# Tuning a minibinder against a Bacteroides fimbrial subunit protein

The target was a Bacteroides protein annotated as containing a major fimbrial subunit N-terminal domain, and the sequence used may be just one domain. The site combined a helix, short strand segments and several loops, with hydrophobic side chains among charged ones.

Target sequence: MMNRYNNILQIALSAIFLLAGCEKADTAADSDARHTTLRVTTVPMTIVGEQVPYDTRASKPLNPEDENVIYSLAVLVFDESEGVLHKFDKSGKYYKYIDLKDENGNGLLSTKLPIEDFPVQPDETYTICLVANLSEEQVEKIINDMMADGTAFIHEFQEVSVMIPYVAPDKADGQLETGHVREIYMFGYYRGEVSAHGEISISLGRIISRLEIAFTIDKEPDPENTFYMRMNNLESHAHLFPIEKSPGKYAPTGISRVSSLDNKRYTLYFYAAPNSALDTTRALNLEVWYGPKDLVDLNSITTQHMGYTTIYLCNDQPGVENRNYQLNRNSVYRFNIKLTDKE

Starting 90-residue minibinder: MITREEAYKLKIKVAILLDTIENLIEKNPDKAEEIVEEAKEFFEEFLEERGRDPELIEELYEEARSYDEFLVMLYMLVAQILNAEVEEEE

Here is the predicted structure of the unmutated complex.
């Protein structure tokens, strides 16, 4: 039993621990008395869709302030002339990792960093990338994969994506976890010259978005029933660098219950990676079942339901000719769905 | 039972493992079937150790339309199982 676990884990650990093999003389020497600092903040999320007519904030499981927290930063430096990733001389690594958690595990809403050890020269142009809230292990894997041929380029980094650690429905309630286990990945960059004095600013954007989905029924609810849901065409990965096309690695979720305080309005909060779908073929969609709330095996709802429908999450008003199914990063999408009694 | 932080750390390790498996398949396409079989056996044992039905792994494999989709569905299943093991706070 443990032998196979150890074998696959050992293979994975070996691949993760691969070091960049190629030497490069592309790392800048130590800078003279550099006083430049790097200011790091977050970009506000873009709100898409209309606010819920009734105030439901008391029933939300989410704390929006947790979405702004920076727990760690990884720094990557690419030169402008060739787009080549530079090594940090002090560590010998092609990244710098900064743990920002205090002794209690708290992170920061913003920070300032000295850049004296960054592999940059005065008056030269660079792209400085910040990746927030990945573990160092994740960052090492990304770097090792990019450095497999001895040199990494920014255009390769632009194609890098990471698996999103989706918070599957917890304990049958179908709500997203809040707080301690949710570290939102963020990304930002600065492109320009790095002066010997002054301040550079990078604003981090979340690489995922929050979905707020409210279902309203138009007839008297049965307290012995509830809704179940499954998402299809969920993007499992998100790019770090903001590019228009999403990775296209789709999967469904499992089936979850949707809870309600009043049996008339059902609310779901979910974090999702961007989806660049142009039509319904790969658009994120929601299968919804209505049926008995006391099912032991949730998959039984597919045969024991009293109502079923599929809902494509769309950002346009009903009736527009070309519906917009795209989900962008760093946004809050509010979907208000009225379910009819025919379903 | 595990803490919420322990569950999150395990989910990250599983995500890294699954991305590594995907890279191995891409670099060794003639061995993809062998690599996937080893992954299936590993996660079957993972489920058994947690009192879950290992047949769920084969069900995911049969449902998936590609190796990439299978690996993502594995992640989703493992995440669900780990979430279910989290201790409830008062």
């Amino acid at each position: 039993m443990m032998n196979r676990y150890n074998n696959i884990l050992q293979i994975a650990l070996s691949a993760i621990f691969l070091l960049a093999g190629c030497e490069k003389a592309d790392t800048a020497a130590d800078s003279d008395a550099r006083h430049t600092t790097l200011r790091v903040t977050t970009v506000p999320m873009t709100i898409v869709g209309e606010q819920v007519p009734y105030d439901t904030r008391a029933s939300k499981p989410l704390n929006p302030e947790d979405e702004n927290v920076i727990y760690s930063l990884a720094v990557l430096v690419f030169d402008e002339s060739e787009g080549v990733l530079h090594k940090f001389d002090k560590s010998g690594k092609y990244y710098k990792y900064i743990d920002l958690k205090d002794e209690n595990g708290n992170g920061l809403l913003s920070t300032k960093l000295p850049i004296e050890d960054f592999p940059v020269q005065p008056d030269e142009t660079y792209t400085i990338c910040l990746v927030a809230n990945l573990s160092e292990e994740q960052v090492e894997k990304i770097i090792n994969d990019m450095m497999a041929d001895g040199t990494a380029f920014i255009h390769e980094f632009q194609e890098v994506s990471v698996m999103i650690p989706y918070v599957a429905p917890d304990k049958a309630d179908g709500q997203l976890e809040t707080g301690h286990v949710r570290e939102i990945y963020m990304f930002g960059y600065y492109r320009g010259e790095v002066s010997a004095h002054g301040e550079i600013s990078i604003s981090l954007g979340r690489i995922i978005s929050r979905l707020e989905i409210a279902f309203t029924i138009d007839k008297e609810p049965d307290p012995e029933n509830t809704f179940y849901m499954r998402m299809n065409n969920l993007e499992s990965h998100a790019h770090l660098f903001p590019i228009e096309k999403s990775p296209g690695k789709y999967a469904p979720t499992g089936i979850s219950r949707v809870s309600s305080l009043d049996n008339k309005r059902y609310t779901l909060y979910f974090y999702a990676a961007p989806n660049s779908a142009l039509d319904t073929t790969r658009a994120l969609n929601l299968e919804v079942w209505y049926g008995p709330k006391d099912l032991v095996d949730l998959n039984s709802i597919t045969t024991q339901h009293m109502g079923y429908t599929t809902i494509y999450l769309c950002n346009d008003q009903p009736g527009v000719e070309n519906r917009n199914y795209q989900l962008n990063r760093n946004s809050v999408y509010r979907f208000n769905i009225k379910l009819t009694d025919k379903e | 039972m595990i803490t919420r932080e322990e569950a999150y750390k395990l989910k990250i390790k599983v995500a890294i493992l699954l991305d590594t498996i995907e890279n191995l398949i891409e670099k060794n396409p003639d061995k993809a079937e062998e690599i996937v079989e080893e992954a299936k056996e590993f996660f079957e044992e993972f489920l058994e150790e947690r009192g879950r039905d290992p047949e769920l792994i084969e069900e995911l494999y049969e449902e998936a339309r590609s190796y990439d989709e299978f690996l993502v569905m594995l992640y989703m299943l493992v995440a669900q199982i780990l979430n279910a093991e989290v201790e409830e706070e008062e």

All structures and binding effects here were computed, and none were measured. Each mutant was made from, and compared with, the best design so far, called the current lead. Residues belong to the binder unless identified as the target's.

## p.Glu22Tyr + p.Glu41Tyr + p.Glu69Val

Predicted target engagement fell sharply with these substitutions. In the starting design, Glu22 on helix 1 formed a salt bridge with target Lys249, Glu69 on helix 4 rested against target Ala251, and Glu41 on helix 2 made no lasting target contact. The mutant could not be placed reliably, leaving the cause unresolved.

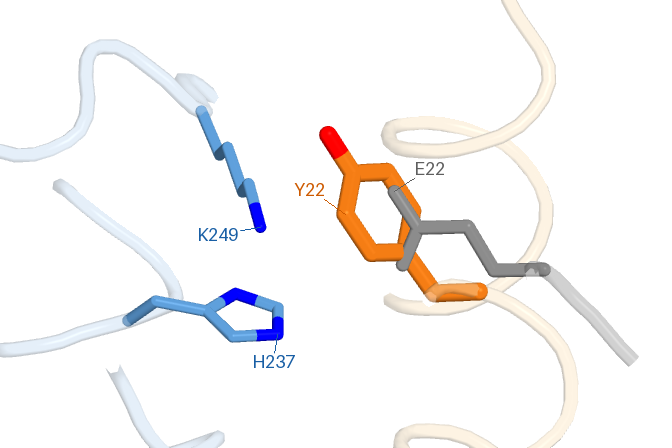
The p.Glu22Tyr substitution near target His237 and Lys249, with the old side chain gray, the new one orange and target residues blue. The close-ups each come from a single predicted structure, whose polar contacts are dashed; a bond that most other predictions lack is treated as absent in the text.

## p.Ile16Gly + p.Phe42Ala

This pair was judged severely detrimental to predicted binding. Ile16 had lain against target Glu137, Gln138 and Lys141, and Phe42 on helix 2 against target Tyr5. No dependable pose emerged. Both substitutions removed hydrophobic surface, and glycine may also have loosened helix 1.

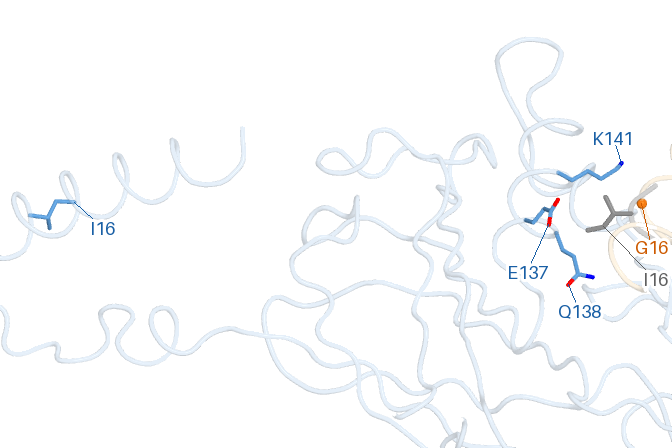
Binder p.Ile16Gly beside the target's Glu137, Gln138 and Lys141.

## p.Tyr75Ser + p.Glu88Gln

These substitutions were expected to weaken binding. Tyr75 on helix 4 had covered target Met163 and Pro165, while Glu88 in the tail only grazed target Lys171. The mutant's placement was uncertain, but losing the aromatic ring seemed the likelier cause.

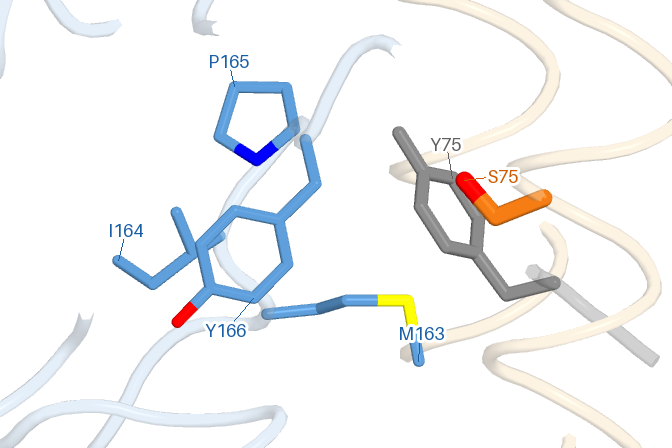
The p.Tyr75Ser substitution beside target Met163, Pro165 and Tyr166.

## p.Glu22Trp + p.Ser66Asp + p.Asn83Glu

This combination greatly strengthened modelled binding and became the current lead. Trp22 traded the salt bridge for packing against target His237 and Lys249, plausibly because a broad indole suits both a histidine ring and a lysine's hydrocarbon stem. Loop position 66 had no persistent contact either way. On helix 4, Asn83 had hydrogen-bonded to the target's Ala168 backbone and touched its Asp170, whereas Glu83 merely brushed target Val167.

The binder shifted, bringing Leu18 onto target Met163 and Val72 onto target Lys249, while Arg4 lost its salt bridge to target Glu177. This mutant alone could not apportion the credit.

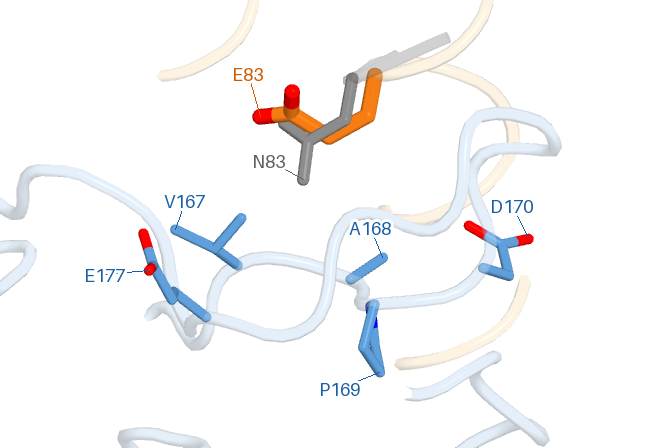
The p.Asn83Glu substitution near target Val167, Ala168 and Asp170.

## p.Trp22Phe

Predicted engagement dropped below that of the current lead. Phe22 still met target His237 and Lys249, but Leu18 lost contact with target Met163. The smaller ring probably covered this patch less fully.

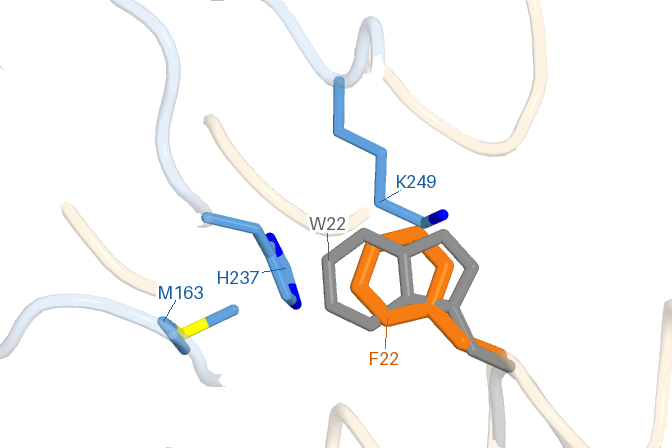
The p.Trp22Phe substitution near target Met163, His237 and Lys249, with the old binder laid onto the new pose.

## p.Arg4Leu + p.Ala15Leu

The computed verdict on this helix 1 pair was unfavorable. Neither residue at position 4 held a target contact, and Leu15 touched target Met163 as alanine had. However, the binder moved: Tyr8 and Ile12 left target Pro165, despite new contacts that included a salt bridge from Glu26 to target Lys249. Leucine may have been too bulky to let the helix sit close.

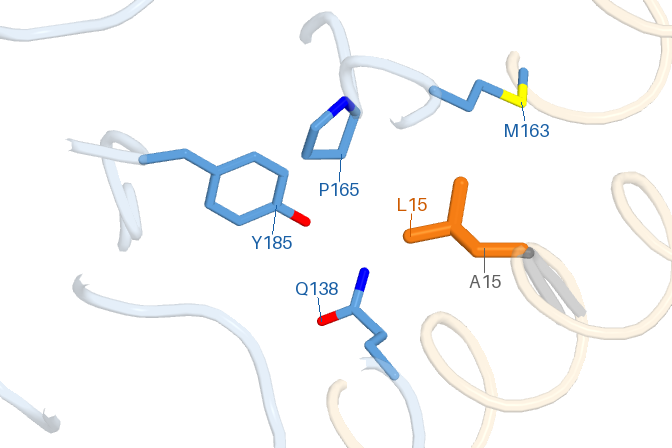
The p.Ala15Leu substitution near target Met163 and Pro165, with the old binder laid onto the new pose.

## p.Lys11Ile

This substitution was expected to improve binding and was carried forward. In the current lead, Lys11 on helix 1 only skimmed target Pro165, Tyr166 and Val167. Ile11 lightly touched that proline, and Glu69 gained contact with target Pro252. A nonpolar side chain may have suited these hydrophobic surroundings better, though such small contact changes explained little.

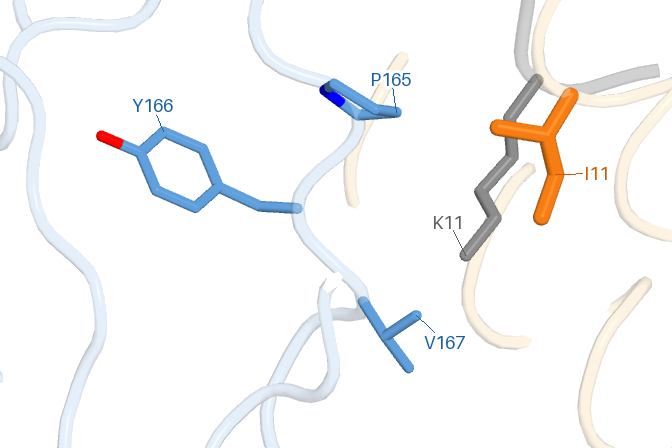
The p.Lys11Ile substitution beside target Pro165, Tyr166 and Val167.

## p.Asp19His + p.Asn23Gln + p.Tyr75Val

Together these substitutions greatly weakened modelled binding. On helix 1, Asp19 had hydrogen-bonded to target His237 and Asn23 to target Asp145. Tyr75 had lain along target Met163, Pro165 and Tyr166, hydrogen-bonding to the latter's backbone. With all these positions altered and no trustworthy pose, the cause could not be isolated.

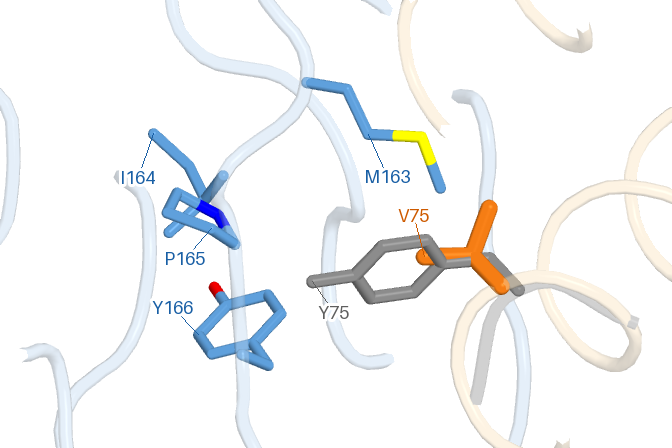
The p.Tyr75Val substitution near target Met163, Pro165 and Tyr166, with the mutant laid onto the earlier design's pose.

## p.Trp22Glu

Restoring glutamate sharply reduced predicted engagement. The salt bridge to target Lys249 returned, but contact with target His237 vanished. The binder shifted, pulling Ile16 off target Lys141 and Glu69 off target Pro252. This reversion isolated position 22 and suggested that broad aromatic packing was worth more there than a charge pair.

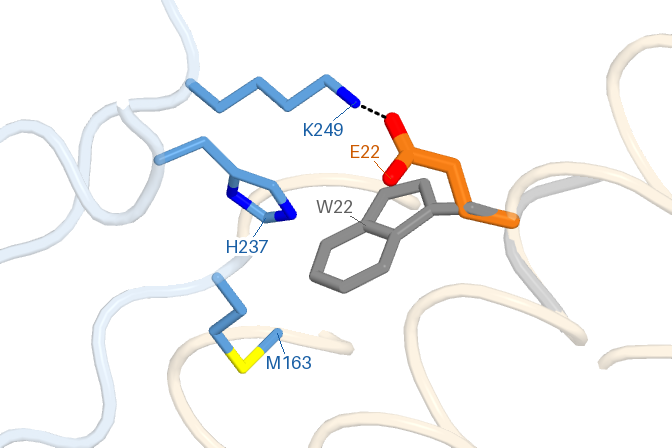
The p.Trp22Glu substitution near target Met163, His237 and Lys249.

## p.Asp19Glu + p.Gln80Lys

This mutant came out as beneficial in the predictions and became the current lead. Glu19 kept the hydrogen bond to target His237, added one to the target's Met163 backbone, and nestled against target Lys141 and His237. Its extra methylene presumably supplied the reach.

On helix 4, Gln80 had only grazed the target loop from Ala168 to Asp170, whereas Lys80 formed a salt bridge with target Glu177. Either substitution, or both, could have produced the gain.

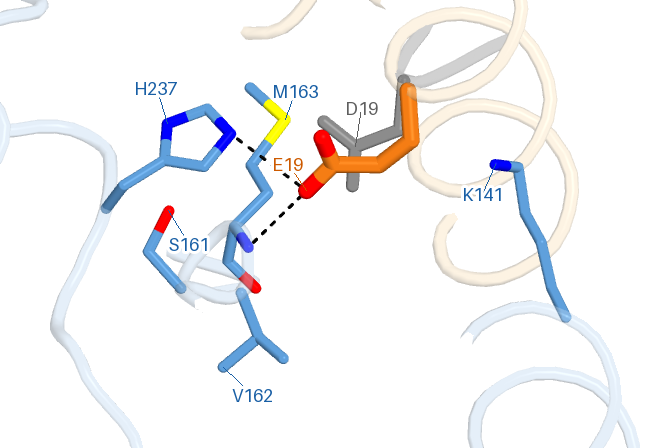
The p.Asp19Glu substitution among target Lys141, Met163 and His237.

## p.Glu83Phe

This substitution was expected to weaken binding. By now Glu83 lay against target Val167 and Ala168, with a hydrogen bond to the latter's backbone and a salt bridge to target Arg182. Phe83 touched target Val167 and Val181 but could make neither polar interaction. The pose changed, and Arg4 lost a salt bridge it had acquired with target Asp170. Hydrophobic contact apparently could not replace the carboxylate.

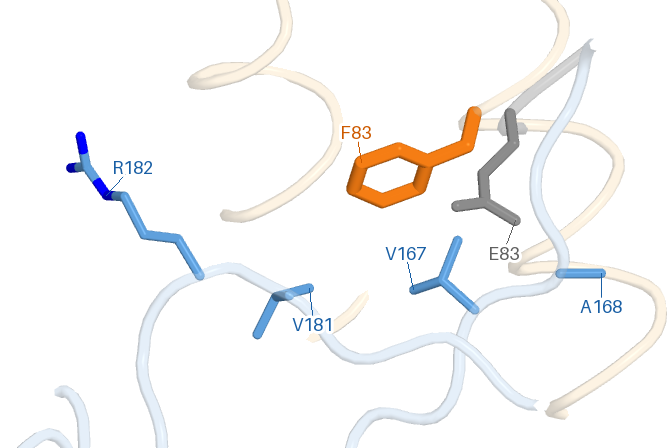
The p.Glu83Phe substitution near target Val167, Ala168, Val181 and Arg182.

## p.Ile16Trp

Tryptophan here markedly weakened modelled binding. It kept isoleucine's contacts with target Glu137 and Gln138 and added target Lys141. But the binder was displaced, separating Tyr8 from target Pro165 and Arg4 from target Asp170. The large ring probably acted as a wedge against the target helix, and new contacts with target Val167 and Val181 did not compensate.

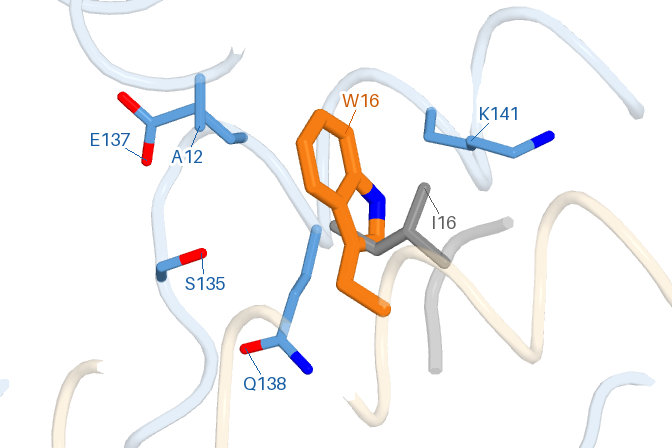
The p.Ile16Trp substitution beside target Glu137, Gln138 and Lys141.

## p.Asn23Thr

Predicted engagement was comparable to that of the current lead, which stayed in place. Thr23 preserved asparagine's hydrogen bond to target Asp145 and added one to target Lys141. Either small polar residue seemed adequate, perhaps because the added bond merely replaced one to water.

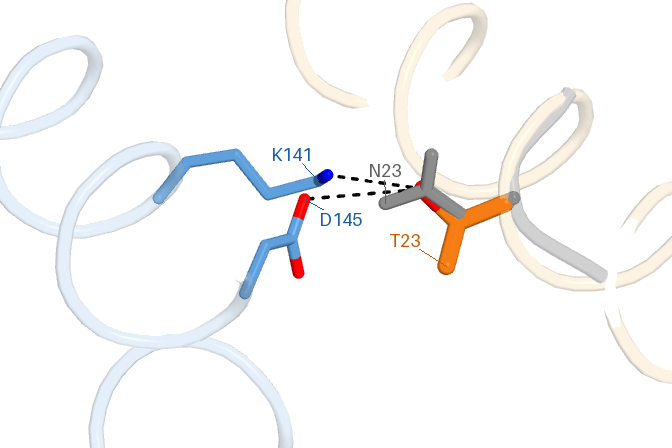
The p.Asn23Thr substitution beside target Lys141 and Asp145.

## p.Tyr8Asn + p.Tyr75Leu

The computed verdict was strongly detrimental. Tyr8 on helix 1 had rested on target Pro165 and Arg182, but Asn8 met target Val181 instead. Leu75 retained target Met163 while losing target Pro165 and the bond to the target's Tyr166 backbone. The binder shifted, and Ala15 left target Met163. Removing both rings from around the proline likely undermined the fit.

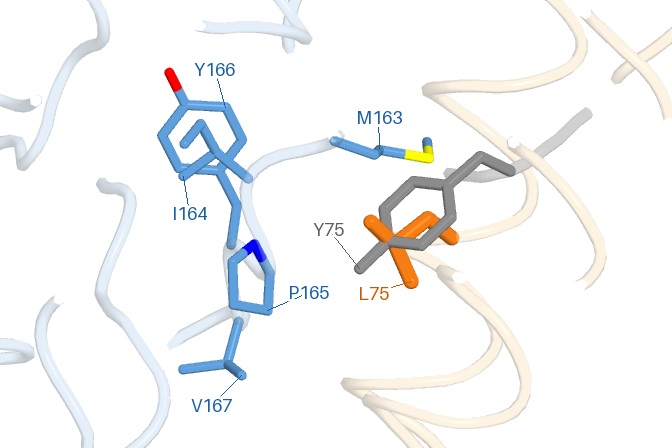
The p.Tyr75Leu substitution beside target Met163, Pro165 and Tyr166.

## p.Lys13Ile + p.Ala15Leu + p.Tyr75Phe

These substitutions were expected to weaken binding substantially. Ile13 on helix 1 gave up lysine's salt bridge to target Glu137. Phe75 still covered target Met163 and Pro165 but lacked the hydroxyl for bonding to the target's Tyr166 backbone. Leu15 stayed on target Met163, and again accompanied a shift that took Tyr8 off target Pro165. Lost polar contacts and crowding could both have contributed.

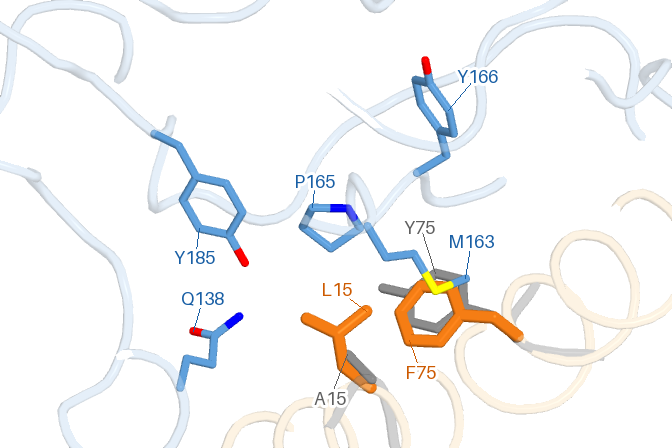
The p.Ala15Leu and p.Tyr75Phe substitutions near target Met163, Pro165 and Tyr166, with the old binder laid onto the new pose.

## p.Val72Leu + p.Tyr75Trp

This helix 4 pair greatly weakened modelled binding. Leu72 kept valine's contacts with target Ser236 and Ala251, and Trp75 preserved both tyrosine's packing and a hydrogen bond to the target's Tyr166 backbone. Yet the binder moved, parting Arg4, Tyr8 and Ala15 from target Asp170, Pro165 and Met163, respectively. Extra bulk on helix 4 may have levered helix 1 out of position.

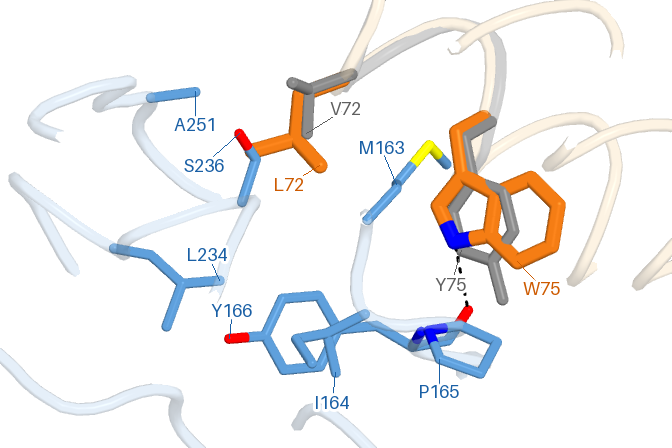
The p.Val72Leu and p.Tyr75Trp substitutions near target Met163, Pro165, Ser236 and Ala251, with the old binder laid onto the new pose.

## What the predictions favored for this target

The best design carried p.Lys11Ile + p.Asp19Glu + p.Glu22Trp + p.Ser66Asp + p.Gln80Lys + p.Asn83Glu. It had a confidently modelled interface and was predicted to bind far better than the start.

Final sequence: MITREEAYKLIIKVAILLETIWNLIEKNPDKAEEIVEEAKEFFEEFLEERGRDPELIEELYEEARDYDEFLVMLYMLVAKILEAEVEEEE

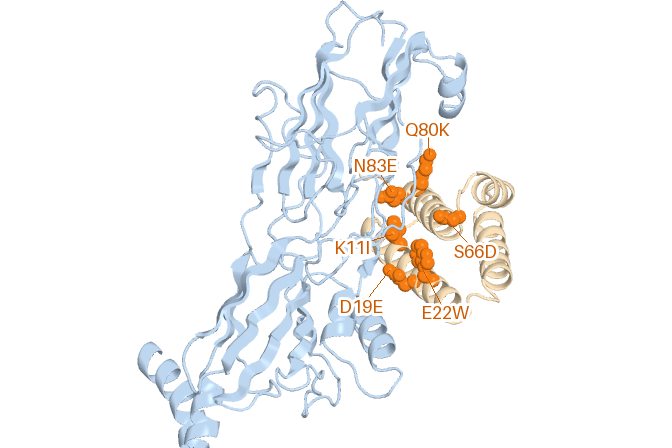
The final complex, with the target pale blue, the binder pale orange and side chains differing from the start as orange spheres.

Helices 1 and 4 carried the interface. The predictions favored close hydrophobic packing around target Met163 and Pro165, supplied by Tyr8, Ile12, Ala15, Leu18 and Tyr75, with nonpolar Ile11 nearby. Against target His237 and Lys249, they preferred Trp22 to a smaller ring or an acid.

The favored polar side chains had specific partners: Glu19 with the target's His237 and Met163 backbone, Lys80 with target Glu177, Glu83 with target Arg182, and Lys13 with target Glu137. Position 23 accepted asparagine or threonine opposite target Asp145.

The clearest things to avoid were a large ring at position 16, where isoleucine fitted, and an aromatic in place of Glu83. Enlarging Ala15 or Val72 and replacing Tyr75 also fared poorly, though only ever alongside other substitutions. Overall, the predictions favored added contacts that left both helices closely seated on the target.